Mutating a nanobody against a DUF2262 domain

A cysteine, set between a nearby lysine and a pair of phenylalanines on the last strand of the target, marked the binding site. The target was a DUF2262 domain-containing protein from Eubacteriales, possibly just one domain of it, and the binder was a 117-residue nanobody. All structures and binding effects described here were inferred by computation, and none was observed in an experiment.

Target sequence: MYNFTLDQFIHKKVIEINDRYPLFIFEENVTLMIECSWRLRDNETIVVGCSEYNSKETHKKTHKKLLDLLKGQAIQHIECIPPVSDLLIHFSNGLYLELFSNSTEYESWTLADEKGFQLVSAPGGKVCFFE

Starting nanobody: QVQLVESGGGLVQAGGSLRLSCAASGITDILDVMAWYRQDPGKQRALVARISRRGFPIYDDSVKGRFTISRDNAKNTVHLQMNSLKPEDTAVYYCNALDYSLSAQYWGQGTQVTVSS

Computed backbone of the complex, before any changes:
Amino acid sequence: MYNFTLDQFIHKKVIEINDRYPLFIFEENVTLMIECSWRLRDNETIVVGCSEYNSKETHKKTHKKLLDLLKGQAIQHIECIPPVSDLLIHFSNGLYLELFSNSTEYESWTLADEKGFQLVSAPGGKVCFFE
Amino acid sequence: QVQLVESGGGLVQAGGSLRLSCAASGITDILDVMAWYRQDPGKQRALVARISRRGFPIYDDSVKGRFTISRDNAKNTVHLQMNSLKPEDTAVYYCNALDYSLSAQYWGQGTQVTVSS
Repeated sequence: MYNFTLDQFIHKKVIEINDRYPLFIFEENVTLMIECSWRLRDNETIVVGCSEYNSKETHKKTHKKLLDLLKGQAIQHIECIPPVSDLLIHFSNGLYLELFSNSTEYESWTLADEKGFQLVSAPGGKVCFFE
Repeated sequence: QVQLVESGGGLVQAGGSLRLSCAASGITDILDVMAWYRQDPGKQRALVARISRRGFPIYDDSVKGRFTISRDNAKNTVHLQMNSLKPEDTAVYYCNALDYSLSAQYWGQGTQVTVSS
């Protein structure tokens, strides 16, 4: 059981997705930096894959699709999943963003605000909380 | 005991440059996230730039294109190259570092940056 809550992020909308890693920017300058494997799916199908996002030939169109699907969508559910800190975000349009912590040496993802809140999927999938 | 020591602050005219440095001591491993925050009088600290262990940076929008964060893991140092400085950049700048294994957060003493018009 984790000693933090993610309830403060429910209803926050995606404002922008920067063309790096990627980096999500939500309302009130909340950021999600993704440095790991991920996917965007509906209930049955992968809709956007990090494989295509990380390919030079397909990056630009994949980023545009990701942004078009998620800009303005609100977080309905967000969950850090034990034991290795995968992250699940369910959006208002029914899509799921899933992050798969996959590093023994580096951060996998970081959820942060500009005031010092940081929730980190740290090396090995340890969850570190700072504020 | 881990200590963060900033240097490189001072007085500079608008349009000028400063390079802030922060060295960590009392640690045997590489620190995880390293960052620079600023504090204006009467306000909470705000992130200026952060750099992950991989070296991936995030910048506040107001400094993008003018400031560059970098780290030297062999020396456990982080730097902030501050170019095209504006009077609005005047603040106390704090070095920050995280250690995931200890769930610890460290802060420097702060260094004053003053940009005159």

Residues are numbered sequentially along each chain, without an antibody numbering scheme. In the starting model, the binder's CDR2 laid Phe56 and Ile58 over the target's Tyr21, Leu23 and Met33, while its Arg54 formed a salt bridge with the target's Glu35. From CDR3, Tyr100 hydrogen-bonded to the target's Glu107 and lay against Cys128 and its neighbors, and Leu98 rested on the target's Phe130. Each mutant was compared with the working design, the best one up to that point.

Mutant 1. S52D with S101N left predicted affinity about the same. In CDR2, Ser52 had only grazed the target's Glu35 and Glu107, and aspartate put a negative charge near the latter. In CDR3, Asn101 lost the backbone hydrogen bond that serine had made to the target's Lys126, as did the adjacent Tyr100. The binder shifted, however, and its Arg50 reached the target's Met33 and paired with Glu35, which may have offset the costs. Neither mutation was kept.

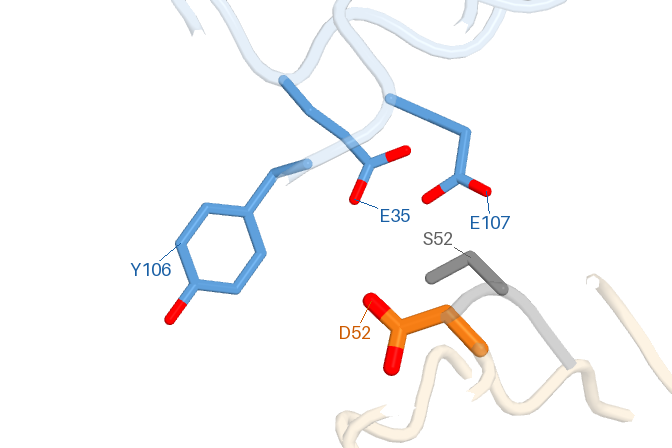
S52D near the target's Glu35, Tyr106 and Glu107, with the old side chain in gray, the new one in orange and target residues in blue. These views use one predicted model apiece and draw its polar contacts as dashes; some don't hold up in repeat predictions, and the text doesn't count them.

Mutant 2. S101D alone made no appreciable difference to the ranking. Like serine, the aspartate bonded to the target's Lys126 through the backbone and formed no salt bridge, so the side chain apparently added little. The starting sequence remained the working design.

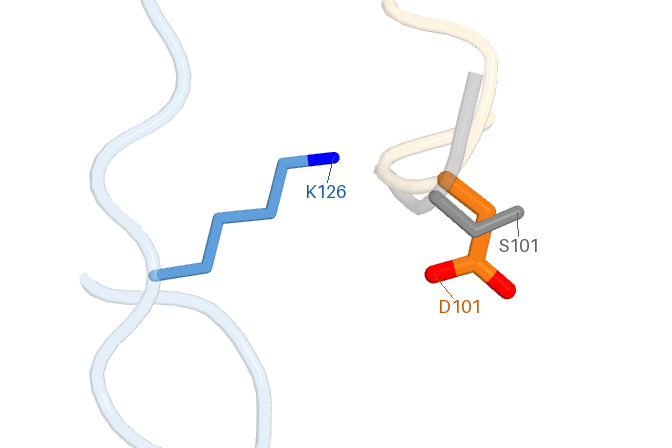
S101D beside the target's Lys126.

Mutant 3. R50I brought a large predicted loss and was discarded. Arg50, in CDR2, had merely brushed the target's Thr31, Thr110, Ala112 and Gln118, yet with isoleucine the complex could not be modelled reliably. Such faint contacts did not explain the result, though a long, positive side chain may have suited this acidic site better than a short, nonpolar one.

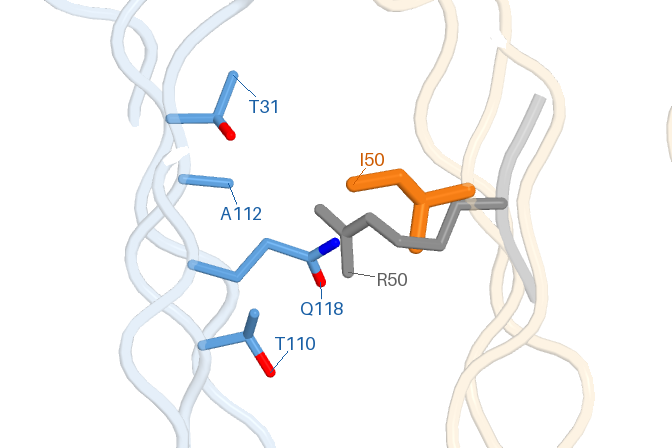
R50I with the target's Thr31, Thr110, Ala112 and Gln118.

Mutant 4. F56E with Y100D ranked worse, and both were dropped. Glu56 kept the phenylalanine's contacts with the target's Tyr21, Met33 and Glu35 and added a hydrogen bond to Tyr21. Asp100 still touched the target's Ala122 and Cys128 but gave up Val120, Pro123 and Phe130, and the hydrogen bond to Glu107 became a meeting of like charges. Losing the tyrosine's broad coverage was a plausible cause, although the two mutations were not separated.

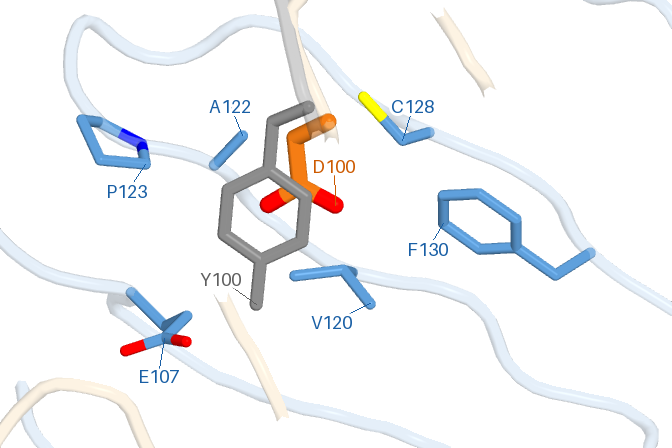
Y100D among the target's Glu107, Val120, Ala122, Pro123, Cys128 and Phe130.

Mutant 5. P57I with S103E was predicted to stabilize the complex and became the working design. Both original residues had been marginal to the interface. In CDR2, Ile57 made a backbone hydrogen bond to the target's Tyr21, perhaps helped by removal of proline's constraining ring. In CDR3, Glu103 lay along the target's Lys126 and formed a salt bridge with it. The binder's Arg50 also gained a salt bridge to Glu107 and a hydrogen bond to Gln118 on the target. The credit belonged to the pair.

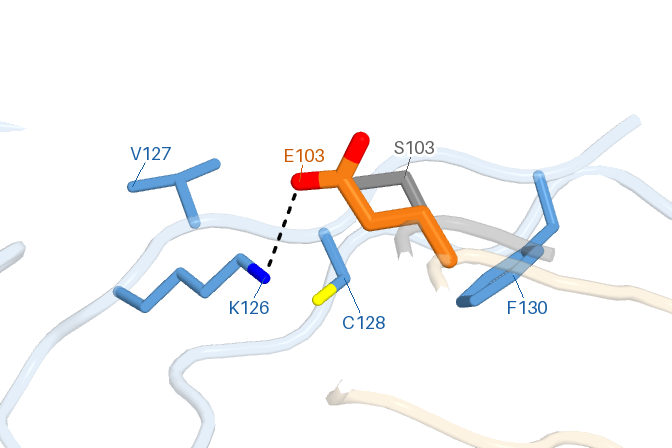
S103E beside the target's Lys126, Val127, Cys128 and Phe130.

Mutant 6. R54L, L98I and S101F together ranked far worse and were not retained. Arg54 had paired with the target's Glu35 and leaned on Tyr106, Leu98 had rested on Phe130, and Ser101 by then had only slight contact with Lys126. Leucine could not supply the salt bridge, but with three changes and no dependable model of the complex, the cause stayed uncertain.

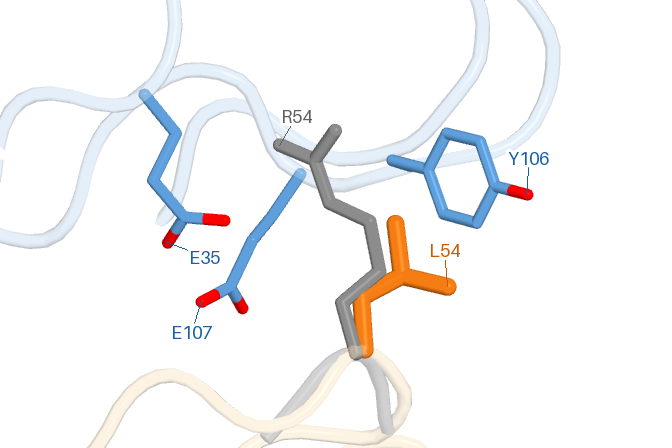
R54L, overlaid on the earlier design's pose, with the target's Glu35, Tyr106 and Glu107.

Mutant 7. With G55I and E103F, predicted affinity was much lower, and the working design stood. Gly55 had scarcely met the target's Tyr21, whereas Glu103 had been paired with Lys126. The mutant could not be placed on the target with confidence. Phenylalanine removed the complementary charge, and isoleucine may have strained CDR2, since glycine permits backbone angles that branched residues resist.

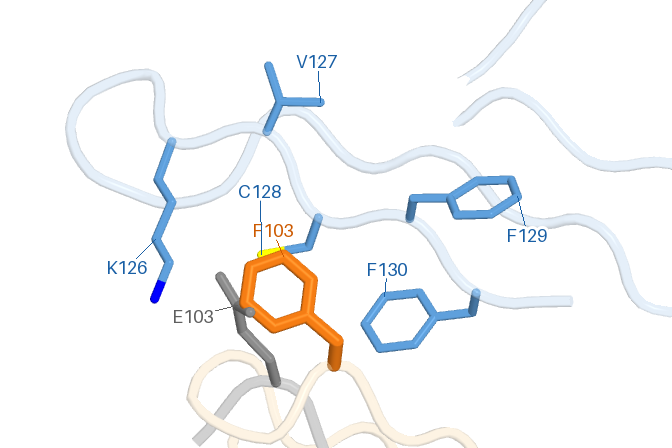
E103F along the target's Lys126, Val127, Cys128, Phe129 and Phe130.

Mutant 8. I57A with E103Q produced a predicted loss and was set aside. Ala57 lacked the backbone bond to the target's Tyr21, and the neutral Gln103 touched Cys128 instead of pairing with Lys126. The binder's Arg50 lost its bonds to Glu107 and Gln118, and its framework Leu47 lost a backbone bond to the target's Glu114. The bonds gained in mutant 5 were thus undone, and the absence of proline was evidently not enough to secure the Tyr21 bond.

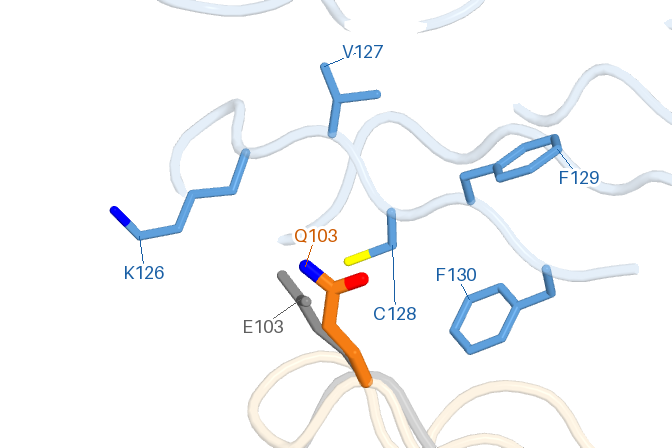
E103Q along the target's strand from Lys126 to Phe130.

Mutant 9. R53Q with F56E was predicted to destabilize the complex severely, so neither was adopted. Arg53 had lightly touched the target's Glu105, while glutamine made no lasting contact. Glu56 again hydrogen-bonded to the target's Tyr21, but this time it left Met33 and brought its charge close to Glu35. The Arg50 salt bridge and the Leu47 backbone bond also disappeared. Both mutations made CDR2 less positive opposite a cluster of glutamates, a likely source of the loss.

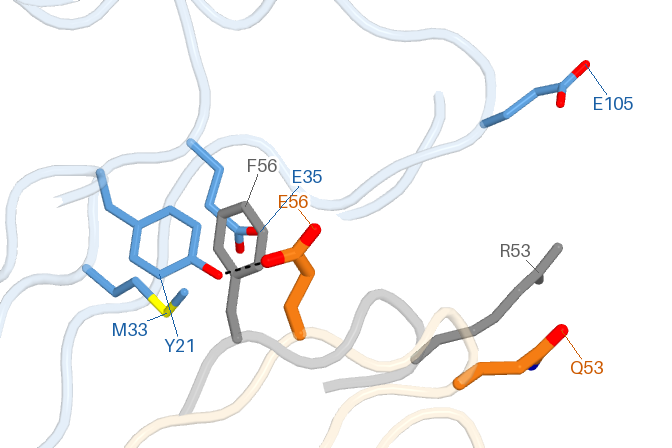
F56E and R53Q facing the target's Tyr21, Met33, Glu35 and Glu105.

Mutant 10. S52H with I58Q ranked far below the working design and was rejected. Locally, little looked amiss: His52 touched the target's Met33, and Gln58 kept the isoleucine's contacts with Leu23 and Met33 while hydrogen-bonding to Thr31. Elsewhere, the binder's Tyr37, Arg50 and Tyr100 lost bonds to the target's Gln118, Glu107 and Lys126, respectively. A bulky ring at 52 or a polar group at 58 may have disturbed the wider fit.

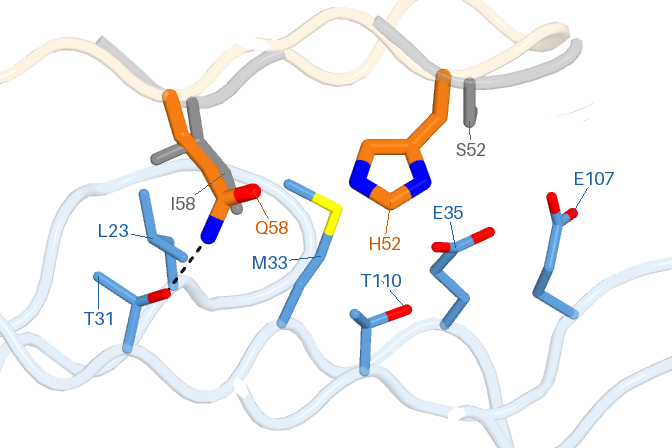
I58Q and S52H with the target's Leu23, Thr31, Met33, Glu35, Glu107 and Thr110.

Mutant 11. S52T gave a predicted gain and was carried forward. Where serine had hardly reached the target's Glu107, threonine lay against it and formed a hydrogen bond. The binder's Arg53 settled on the target's Tyr106 and its Arg54 bonded to the Glu107 backbone, although Arg50 lost its salt bridge. The added methyl group probably filled a little space and oriented the hydroxyl, without aspartate's charge or histidine's bulk.

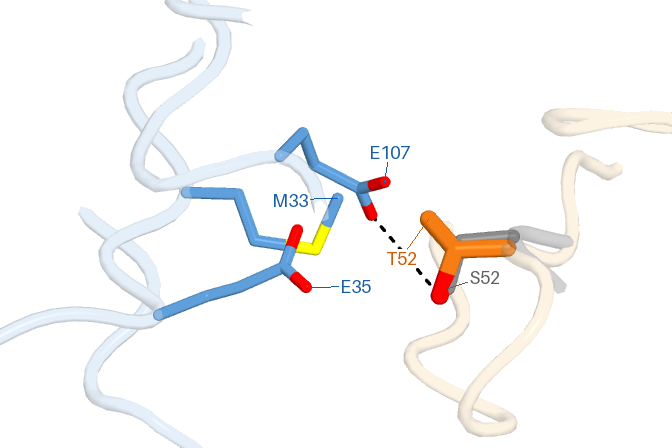
S52T near the target's Met33, Glu35 and Glu107.

Mutant 12. L98F caused a steep drop in predicted affinity, and leucine stayed. The phenylalanine still met the target's Phe130 and also reached Gln118, but the binder's Leu47 lost its backbone bond to Glu114. The larger ring may have crowded the interface, though the contacts alone did not account for so large an effect.

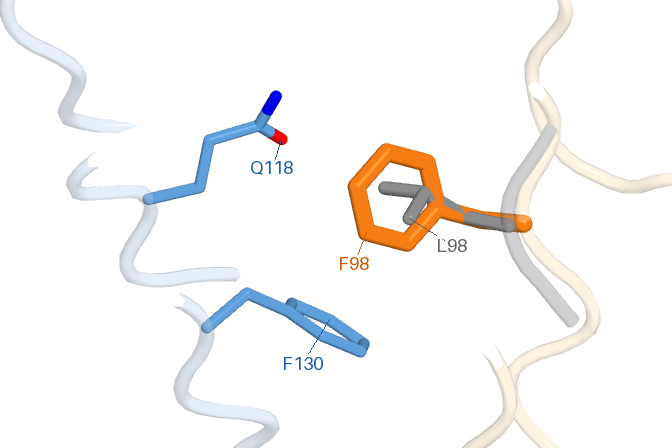
L98F next to the target's Gln118 and Phe130.

Mutant 13. V33L with F56Y ranked better, and both entered the working design. In the binder's CDR1, Val33 had made no persistent contact, and leucine just reached the target's Glu107, Thr110 and Gln118. Tyr56 preserved the ring's contacts with the target's Tyr21, Met33 and Glu35. Nearby, the binder's Thr52 gained a hydrogen bond to Glu35, and Arg53 bonded to the Glu105 backbone while leaving Tyr106. Arg54 lost a bond to the Glu35 backbone, and the Leu47 bond was lost too, so that loss need not be costly. The benefit may have come from CDR2 settling differently.

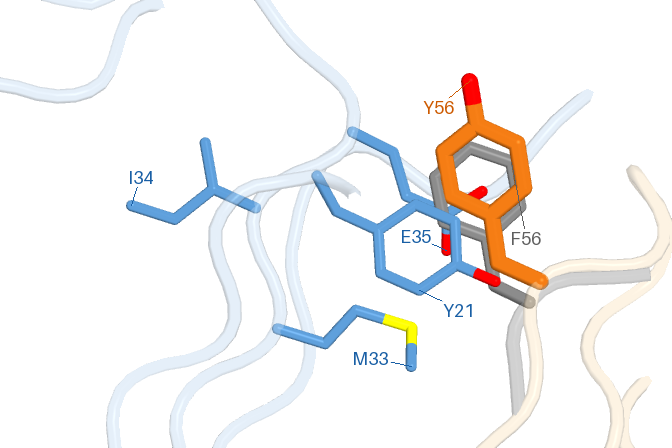
F56Y over the target's Tyr21, Met33, Ile34 and Glu35.

Mutant 14. Q105K was essentially neutral in the predictions and was not kept. At the end of CDR3, glutamine had skimmed the target's Gln118, Phe130 and Glu131. Lysine lay more firmly against Phe130 but formed no salt bridge with Glu131, and the extra contact seemed to count for little.

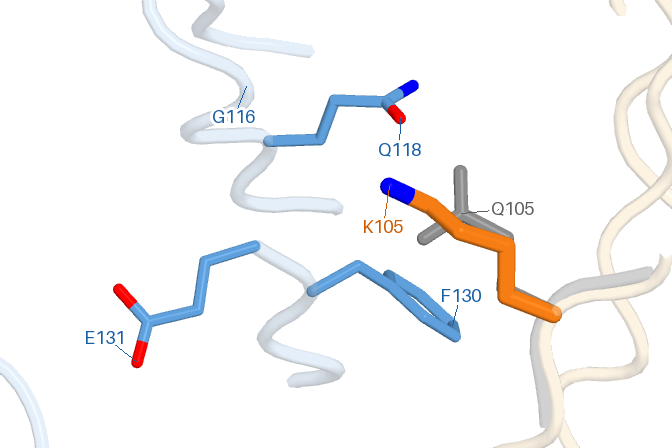
Q105K near the target's Gly116, Gln118, Phe130 and Glu131.

Mutant 15. Predicted affinity was higher with M34H, I58L and Q105K, and all three were kept. In CDR1, His34 grazed the target's Gln118, where methionine had made no stable contact. Leu58 moved from the target's Leu23 and Met33 to Thr31, and Lys105 again lay on Phe130. The binder's Arg53 returned to Tyr106 and its Arg54 bonded to the Glu107 backbone. Against this, the binder's Asp32 came near Glu107, Thr52 drew away from it, and Glu103 lost its salt bridge. These mixed changes offered no clear explanation. Because Q105K alone had been neutral, the gain probably needed at least one of the other mutations.

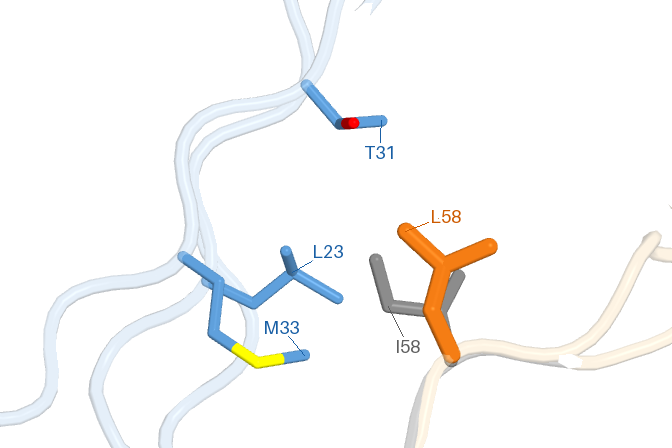
I58L with the target's Leu23, Thr31 and Met33.

Mutant 15 was the best design overall. It carried V33L, M34H, S52T, F56Y, P57I, I58L, S103E and Q105K, ranked far better than the start, and had a confidently predicted interface.

Final nanobody: QVQLVESGGGLVQAGGSLRLSCAASGITDILDLHAWYRQDPGKQRALVARITRRGYILYDDSVKGRFTISRDNAKNTVHLQMNSLKPEDTAVYYCNALDYSLEAKYWGQGTQVTVSS

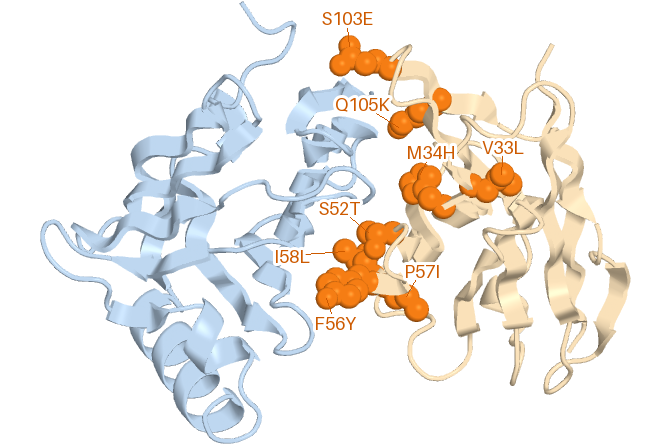
The final complex, with the target in pale blue, the binder in pale orange and side chains that differ from the start as orange spheres.

The predictions favored a binder that met the target's Glu35, Glu105 and Glu107 with positive charge and hydrogen-bond donors: arginines at CDR2 positions 50, 53 and 54, and a small, neutral threonine at 52. They also favored an aromatic ring at binder position 56 over the target's Tyr21 and Met33, isoleucine at 57 with its backbone bonded to Tyr21, and an aliphatic side chain at 58. In CDR3, the preferred residues were Tyr100 spanning the target's surface from Glu107 to Cys128 and Phe130, Leu98 against Phe130, and Glu103 beside Lys126, even without a lasting salt bridge. Binder positions 101 and 105 tolerated some polar substitutions.

The changes most clearly disfavored were isoleucine in place of the binder's Arg50 and phenylalanine in place of its Leu98. With less certainty, since they came only in combination, the predictions also argued against acids at 56 or 100, bulk at 52 or 55, and removing the charges at 53, 54 or 103.